The target was a bifunctional DNA primase/polymerase domain protein from Lentilactobacillus.

Target sequence: MTAHGYLDATDNLIQLGEWFDNDRQYNLGLRLADTGIVVVDIDHHTQIDGRKVLKQWQAKGMTLIPQYAEQTPHDGLHYFFKTNQKLPDKVIVPSIELKTKQIMMAPSQLDGKPYQTIKGTDLTRLSPLPAWLVNLLTSQQTAHKTLQHRLYKSWTGKLLDQLVTGTDQGQRNIYLTSLLGKLLHTGCDGDTAYSLLVFANEHLTPPLPDQEVNTIFKSLLKRALK

Starting minibinder sequence: MTDEEEVIELIKEAMSLIKGAEEALDEGDKERGRELYEEASEVMADLAAEYIIFKHNASPDKQETIEAFHALQAYLTDRLKRIKERLDS

The predicted pose of the binder on its target:
């Protein structure tokens, strides 16, 4: 009764049937856009733990302390803040994102585990997003691209780089064969894979003969179709 | 041999193997039917790759040929599906 009445009374912008998780009838999403509320999503990655990043920031005087926080089902944290800035969704570092459009929150569940409030009682008394973080976000459009590139590169980013990087002369067949295998693994159409394979060959020095490229394509496509 | 000619030859080969598989099944010889089905499936995989290469390199005036090859592949694939259903029954 009170949870349902809270949603109806607090935010006409929240619509249970319109948020992005159509498969979860018990899940509550909060539309953040135009509310002045933003969420710092601190996640756990296999390589980078967002909680360790928070400790590193705090040690440098870059403090991030919310008045309302939740623990996510995957041992992450949602820190809620207010802002008068219009900010986009943004990856700040690989384990920490800013969410400005929509967010899952308590009492929603993911994989049978709930979002749980760990600090505060409601969203009426939020701290402002810290000025150091606002400054970082507003200056970061160029720096974000550089930082993301230096920290790590996604599998997809590595694949895209392979299309134009090329390889040493003695490795061209193995290079294109590996590239094509990755392209087919993405599930793209065979036409797309062939076009990109031909494109990648043009970046080799020198390119392989067309007949050799076609032999690679026929061999791997045939194998993928079995 | 041109890319177009290679596609045509693979279509002919697939049609011959598919017809043979259907005839073997009509005669009750499932072992021969399965062997021909498997050979036809190999040829159809080769055909898919050659068609993509042909289509990629085709001049604009080959659009009717591209559509015909696509329709023939769909037709032969449907016949292979029916052969497999008979083999699995």
């Amino acid at each position: 009764m009170t949870a349902h009445g809270y949603l109806d009374a607090t935010d006409n912008l929240i619509q249970l049937g319109e948020w992005f998780d159509n498969d979860r009838q018990y899940n509550l999403g909060l539309r953040l856009a135009d509310t002045g509320i933003v969420v710092v999503d601190i996640d756990h990655h296999t390589q980078i733990d967002g909680r360790k990043v928070l400790k590193q920031w705090q040690a440098k005087g870059m403090t991030l302390i919310p008045q309302y926080a939740e623990q996510t089902p995957h041992d992450g944290l949602h820190y809620f803040f207010k802002t008068n800035q219009k900010l986009p969704d943004k990856v700040i570092v690989p384990s920490i994102e800013l969410k400005t459009k929509q967010i899952m929150m308590a009492p929603s569940q993911l994989d049978g585990k709930p979002y749980q409030t760990i600090k505060g009682t409601d969203l009426t008394r939020l701290s402002p997003l810290p000025a150091w973080l606002v400054n970082l976000l507003t200056s970061q459009q160029t720096a974000h691209k550089t930082l993301q590139h230096r920290l790590y590169k996604s599998w997809t980013g590595k694949l895209l780089d392979q299309l134009v990087t090329g390889t040493d002369q003695g490795q061209r067949n193995i290079y294109l064969t590996s590239l094509l295998g990755k392209l087919l693994h993405t599930g793209c159409d065979g036409d797309t894979a062939y076009s990109l394979l031909v494109f990648a060959n043009e970046h080799l020095t020198p390119p392989l003969p067309d007949q050799e490229v076609n032999t690679i394509f026929k061999s791997l496509l045939k194998r993928a179709l079995k | 041999m041109t890319d177009e000619e290679e596609v045509i030859e693979l279509i002919k080969e697939a049609m011959s193997l598919i017809k043979g598989a259907e005839e073997a099944l009509d005669e009750g010889d499932k072992e021969r039917g399965r062997e021909l089905y498997e050979e036809a499936s190999e040829v159809m995989a080769d055909l898919a790759a050659e068609y993509i290469i042909f289509k990629h390199n085709a001049s604009p005036d080959k659009q009717e040929t591209i559509e015909a090859f696509h329709a023939l592949q769909a037709y032969l694939t449907d016949r292979l599906k029916r052969i497999k259903e008979r083999l699995d029954s």

All structures were predicted, and each outcome came from comparing computed interfaces rather than from measurement.

The first trial, p.Asp46Glu in the binder's second helix, was predicted to be harmless but brought no gain, leaving the starting design as the incumbent. Both aspartate and glutamate lay against target Lys222 and formed a salt bridge with it, so the extra methylene apparently added nothing.

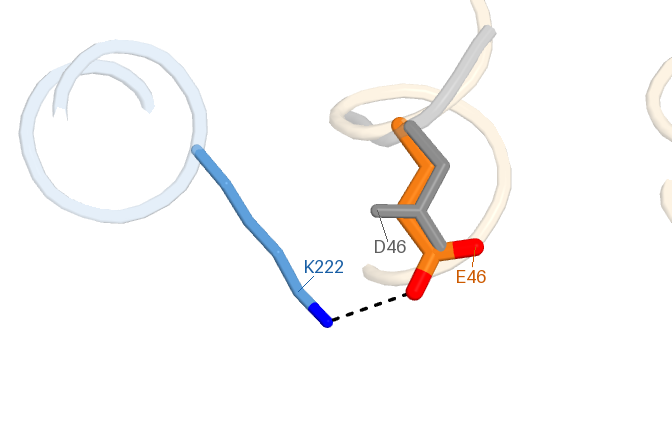
Binder p.Asp46Glu beside target Lys222, with the old side chain gray, the new one orange and the target residue blue. Throughout, dashed lines are the polar contacts of just the one model drawn; the text follows the consensus of the predictions, so the two can differ.

Trial 2, p.Ala45Glu/p.Glu50Ala in the same helix, came out level with the incumbent in the prediction. Binder Glu45 reached beyond target Lys222 to Leu225 and Lys226, while binder Glu42 stopped resting against Lys222. Position 50 lost its salt bridge to target Lys218, but binder Glu6 formed one instead, perhaps compensating.

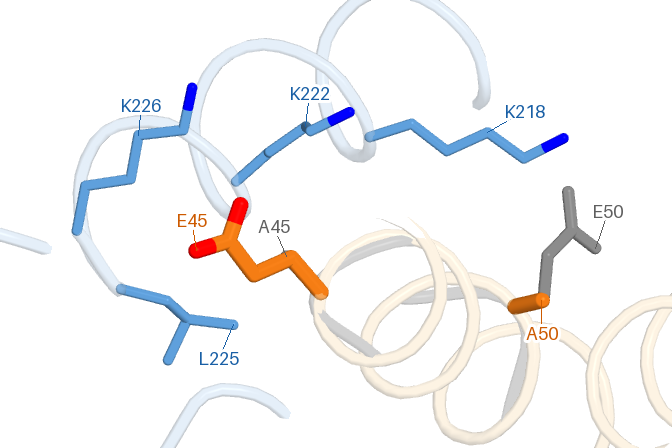
Binder p.Ala45Glu/p.Glu50Ala with target Lys218, Lys222, Leu225 and Lys226.

In trial 3, p.Ala48Val/p.Lys55Tyr was predicted to impair binding severely. In the second helix, binder Ala48 had only grazed target Leu221 and Leu225, while binder Lys55 had paired with target Asp191. The mutant could not be placed reliably, so crowding by valine and loss of the charge pair remained only possible explanations.

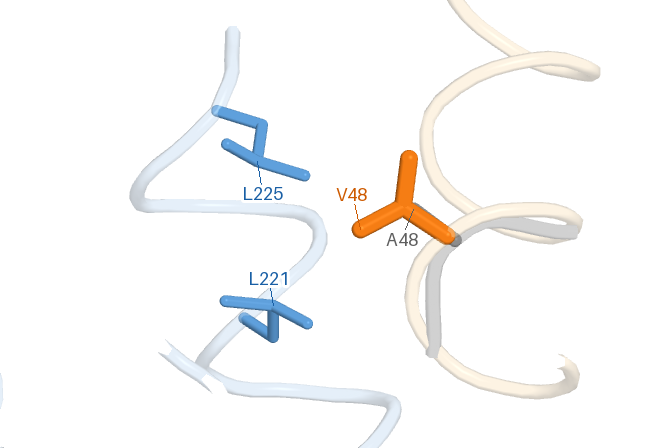
Binder p.Ala48Val near target Leu221 and Leu225.

Trial 4 introduced p.Ile52Val, which was predicted to diminish binding. This second-helix residue still met target Gly190, Asp191, Tyr194 and Phe217, but the binder shifted. Valine, one carbon smaller, probably could not fill this partly aromatic patch from the original position.

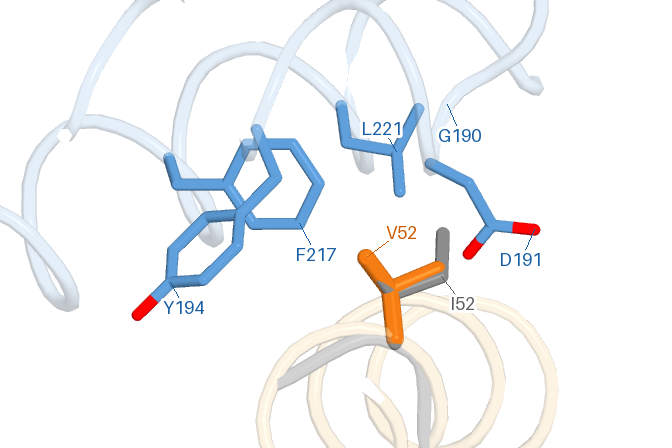
Binder p.Ile52Val among target Gly190, Asp191, Tyr194, Phe217 and Leu221.

With p.Asp3Tyr/p.Glu42Asp, trial 5 came out ahead in the prediction and supplied the new incumbent. In the binder's first helix, Asp3 had lacked a stable partner, whereas Tyr3 hydrogen-bonded to target Asn214. In the second, the shorter Asp42 no longer leaned on target Lys222 but kept salt bridges to it and Lys226. Tyrosine's longer reach plausibly helped, although neither mutation was tested alone.

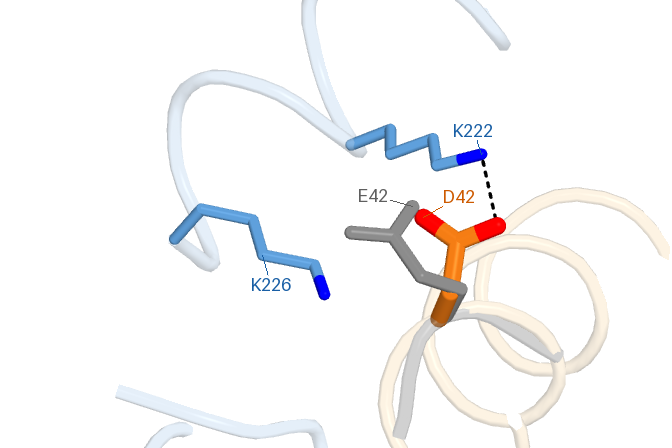
Binder p.Glu42Asp with target Lys222 and Lys226, the old binder superimposed on the new pose.

Trial 6, p.Asp46Glu/p.Ile52Val, was predicted to be harmful. The binder shifted, Val52 lost contact with target Asp191, and binder positions 42 and 46 both lost their salt bridges to target Lys222, although Asp42 now rested against it. The earlier single mutations made valine the likelier cause.

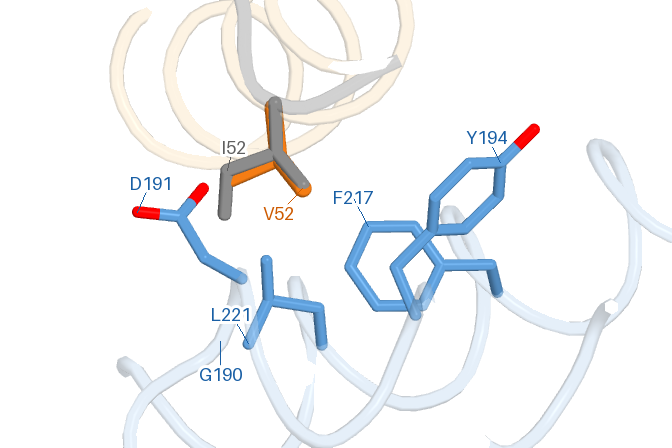
Binder p.Ile52Val with target Gly190, Asp191, Tyr194, Phe217 and Leu221.

The mutation in trial 7, p.Glu50Met, was predicted to be tolerated, without benefit, and was not kept. Uncharged methionine only brushed target Lys218, where glutamate had made a salt bridge. That charge pair therefore seemed dispensable.

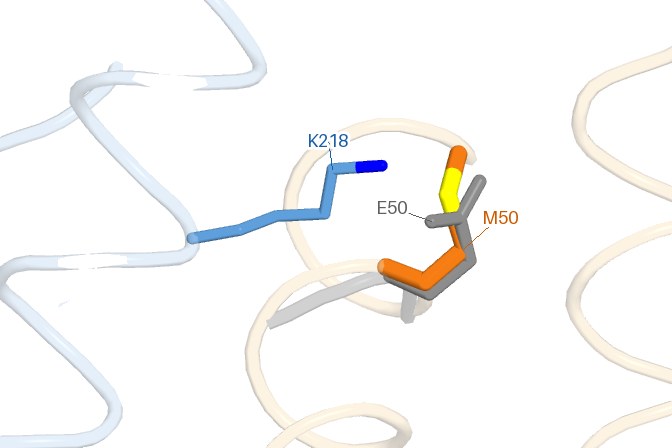
Binder p.Glu50Met next to target Lys218.

Trial 8 tested p.Ser41Ala/p.Ala49His in the second helix, a pair predicted to be highly damaging. Binder Ser41 had made no lasting contact, but Ala49 had nestled against target Phe217, Lys218 and Leu221. No dependable binding arrangement emerged for the mutant. An imidazole ring may have been too large for a space that suited a methyl group.

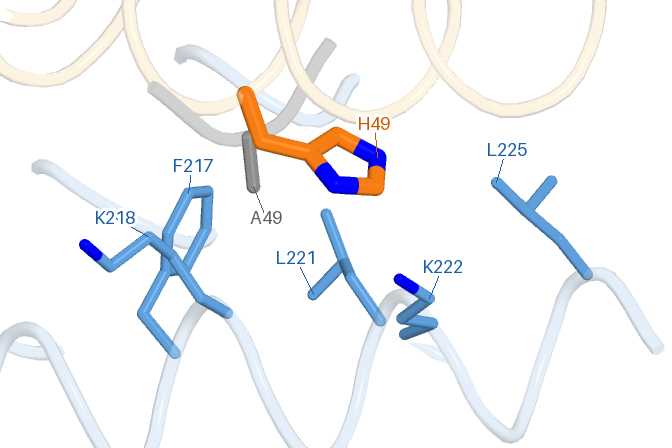
Binder p.Ala49His among target Phe217, Lys218, Leu221, Lys222 and Leu225.

In trial 9, p.Glu50Pro/p.Lys81Ala came out behind in the prediction. Binder Pro50 lost the salt bridge to target Lys218, binder Tyr3 settled against target Asn214, and position 81 in the third helix had no consistent contact before or after. Since losing that bridge had been tolerated earlier, proline's tendency to disrupt helices was the more plausible cause.

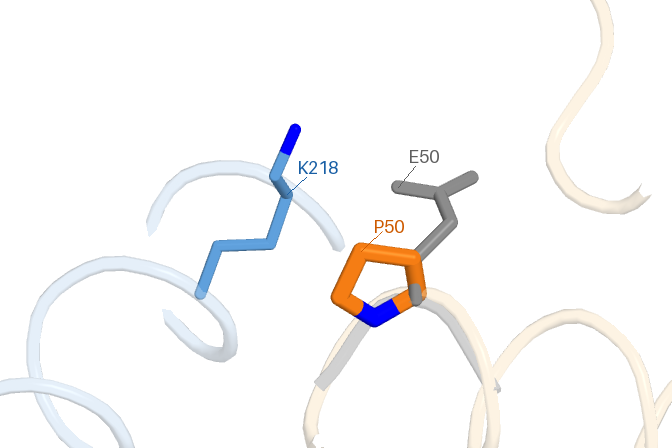
Binder p.Glu50Pro beside target Lys218.

Trial 10, p.Ala45Trp/p.Asn57Leu, was predicted to diminish binding sharply. Binder position 45 exchanged target Lys222 for Leu225 and Lys226, while position 57, further along the same helix, lost its faint contact with target Tyr194. The binder moved, separating its Ala49 from target Leu221 and breaking the hydrogen bond from its His56 to target Ser195. The rigid indole may have forced this shift, but its effect was not isolated.

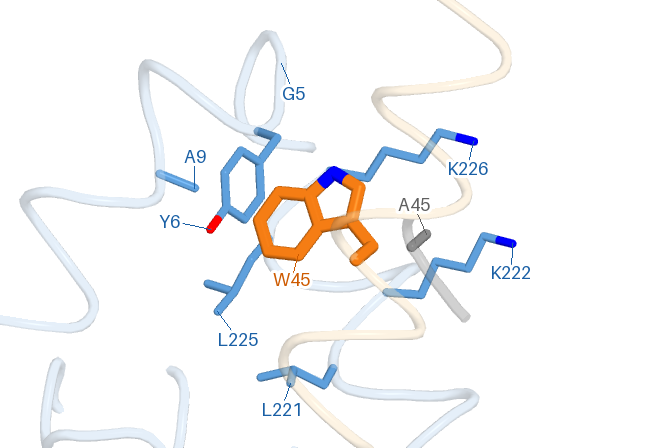
Binder p.Ala45Trp with target Gly5, Tyr6, Ala9, Leu221, Lys222, Leu225 and Lys226.

For trial 11, p.Asp46Glu/p.Lys55Ile was predicted to be very harmful. Neither new residue held on to the target, so the salt bridges to its Lys222 and Asp191 disappeared. Binder Asp42 and His56 also lost their bonds to target Lys222 and Ser195, respectively, although binder Ala45 gained target Leu225. Because Glu46 alone had been tolerated in the starting design, suspicion fell mainly on removing the positive charge at position 55.

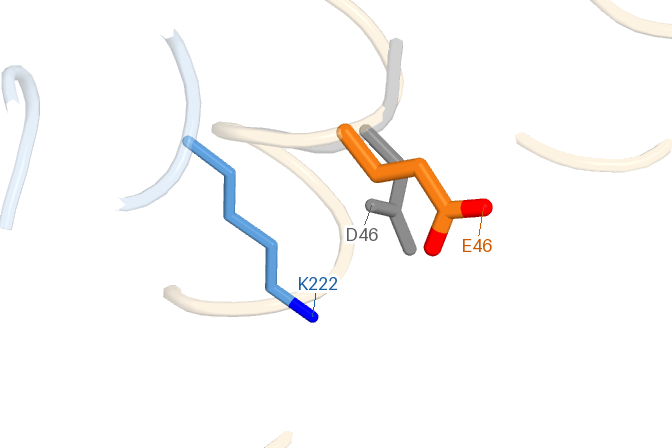
Binder p.Asp46Glu shown with target Lys222.

Trial 12 made the second-helix mutation p.His56Thr, which was predicted to impair binding. Histidine had touched target Tyr194 and hydrogen-bonded to Ser195, whereas threonine retained only Tyr194, probably being too short to span both. A new hydrogen bond from binder Asn57 to target Tyr194 evidently did not make up the difference.

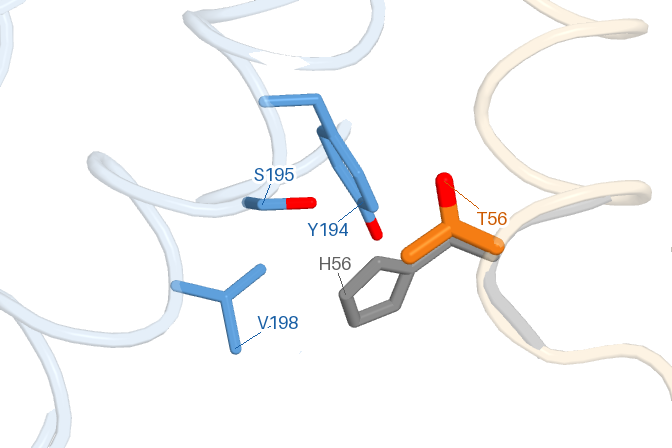
Binder p.His56Thr near target Tyr194, Ser195 and Val198.

In trial 13, p.His56Tyr/p.Asn57His was predicted to boost binding, and both mutations joined the incumbent. Binder Tyr56 gave up the hydrogen bond to target Ser195 but covered Tyr194, Ser195 and now Val198. Binder His57 lay against target Tyr194 and hydrogen-bonded to it, where asparagine had hardly reached. Broader contact by the two rings seemed to outweigh the lost bond, though their separate shares were unknown.

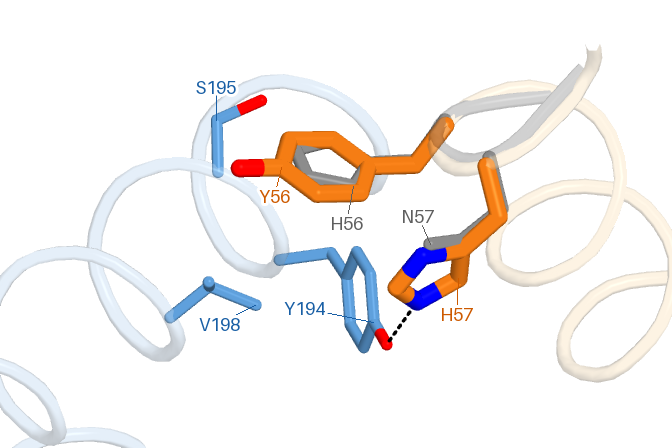
Binder p.His56Tyr/p.Asn57His with target Tyr194, Ser195 and Val198.

Trial 14, p.Ile53Leu/p.Lys55Leu, came out far behind in the prediction. Ile53, in the binder's second helix, had fitted against target Tyr194, Asn214, Phe217 and Lys218, and binder Lys55 had paired with target Asp191. The mutant docked differently, with Leu53 on target Lys60 and Leu55 on target Leu136 and Gln140. Altered branching, the missing charge or both may have undermined the original fit.

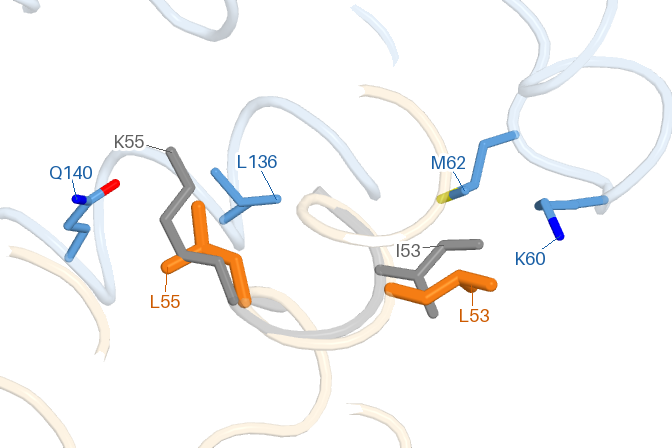
Binder p.Ile53Leu/p.Lys55Leu with target Lys60, Met62, Leu136 and Gln140, the old binder superimposed on the new pose.

The pair in trial 15, p.Asp42Glu/p.Ala49Trp, was predicted to be severely damaging. Binder Trp49 kept target Leu221 but lost Phe217 and Lys218. Target Lys222 lost both its salt bridge from binder position 42 and its close packing with binder Asp46. Glutamate had been accommodated at position 42 in the starting design, so bulk at position 49 was again the likelier problem.

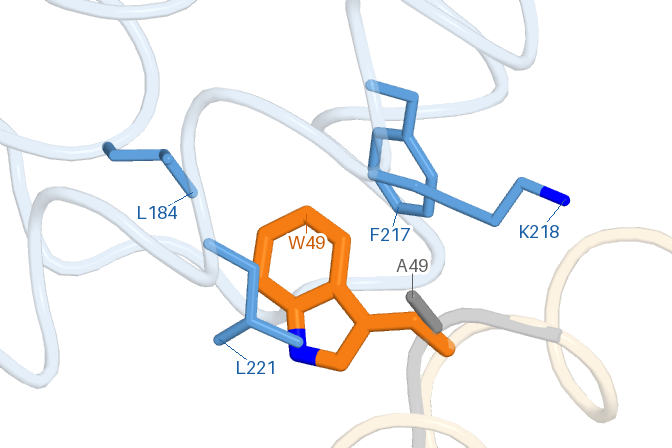
Binder p.Ala49Trp among target Leu184, Phe217, Lys218 and Leu221.

Trial 16, p.Ala45Arg, was predicted to be advantageous and was kept. Alanine had touched target Lys222, whereas arginine lay along target Leu225 and Lys226, presumably using its long, flexible hydrocarbon stem. Glutamate and tryptophan had reached these residues too, without a gain, though each came with a second mutation. The contacts alone therefore did not explain the result.

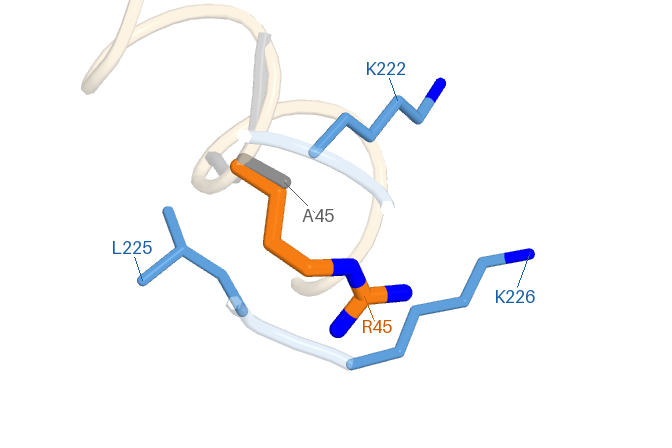
Binder p.Ala45Arg beside target Lys222, Leu225 and Lys226.

The best design carried p.Asp3Tyr/p.Glu42Asp/p.Ala45Arg/p.His56Tyr/p.Asn57His. It came out far ahead of the starting design in the prediction, with a confidently modelled interface.

Final minibinder sequence: MTYEEEVIELIKEAMSLIKGAEEALDEGDKERGRELYEEASDVMRDLAAEYIIFKYHASPDKQETIEAFHALQAYLTDRLKRIKERLDS

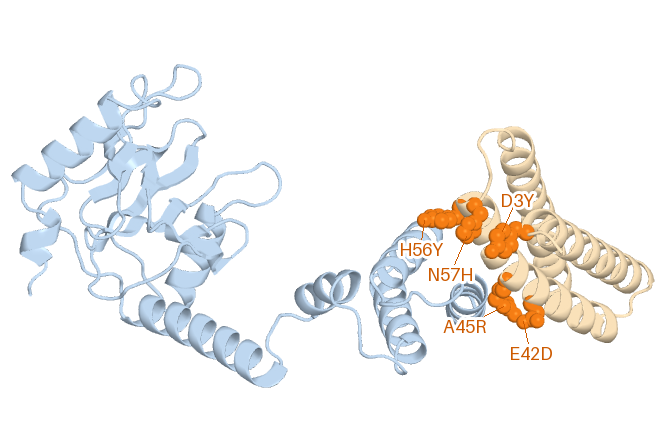
The whole final complex, with the target pale blue, the binder pale orange and side chains that differ from the start as orange spheres.

Overall, the predictions favored a binder whose second helix presented a closely fitted nonpolar core: a small Ala49 against target Phe217, Lys218 and Leu221, and isoleucines at 52 and 53 against target Tyr194 and Phe217. Complementary charges flanked this core, with binder Lys55 facing target Asp191 and acidic residues at 42 and 46 facing target Lys222, while the charge at binder position 50 appeared optional. At the edges, the favored binder residues were aromatic Tyr56 and His57 around target Tyr194, flexible Arg45 along target Leu225 and Lys226, and Tyr3, introduced together with Asp42, hydrogen-bonding to target Asn214.

The predictions argued against shortening binder positions 52 or 56. On the less direct evidence of paired mutations, they also disfavored large rings at 49, proline at 50, tryptophan at 45 together with leucine at 57, and uncharged replacements for Lys55.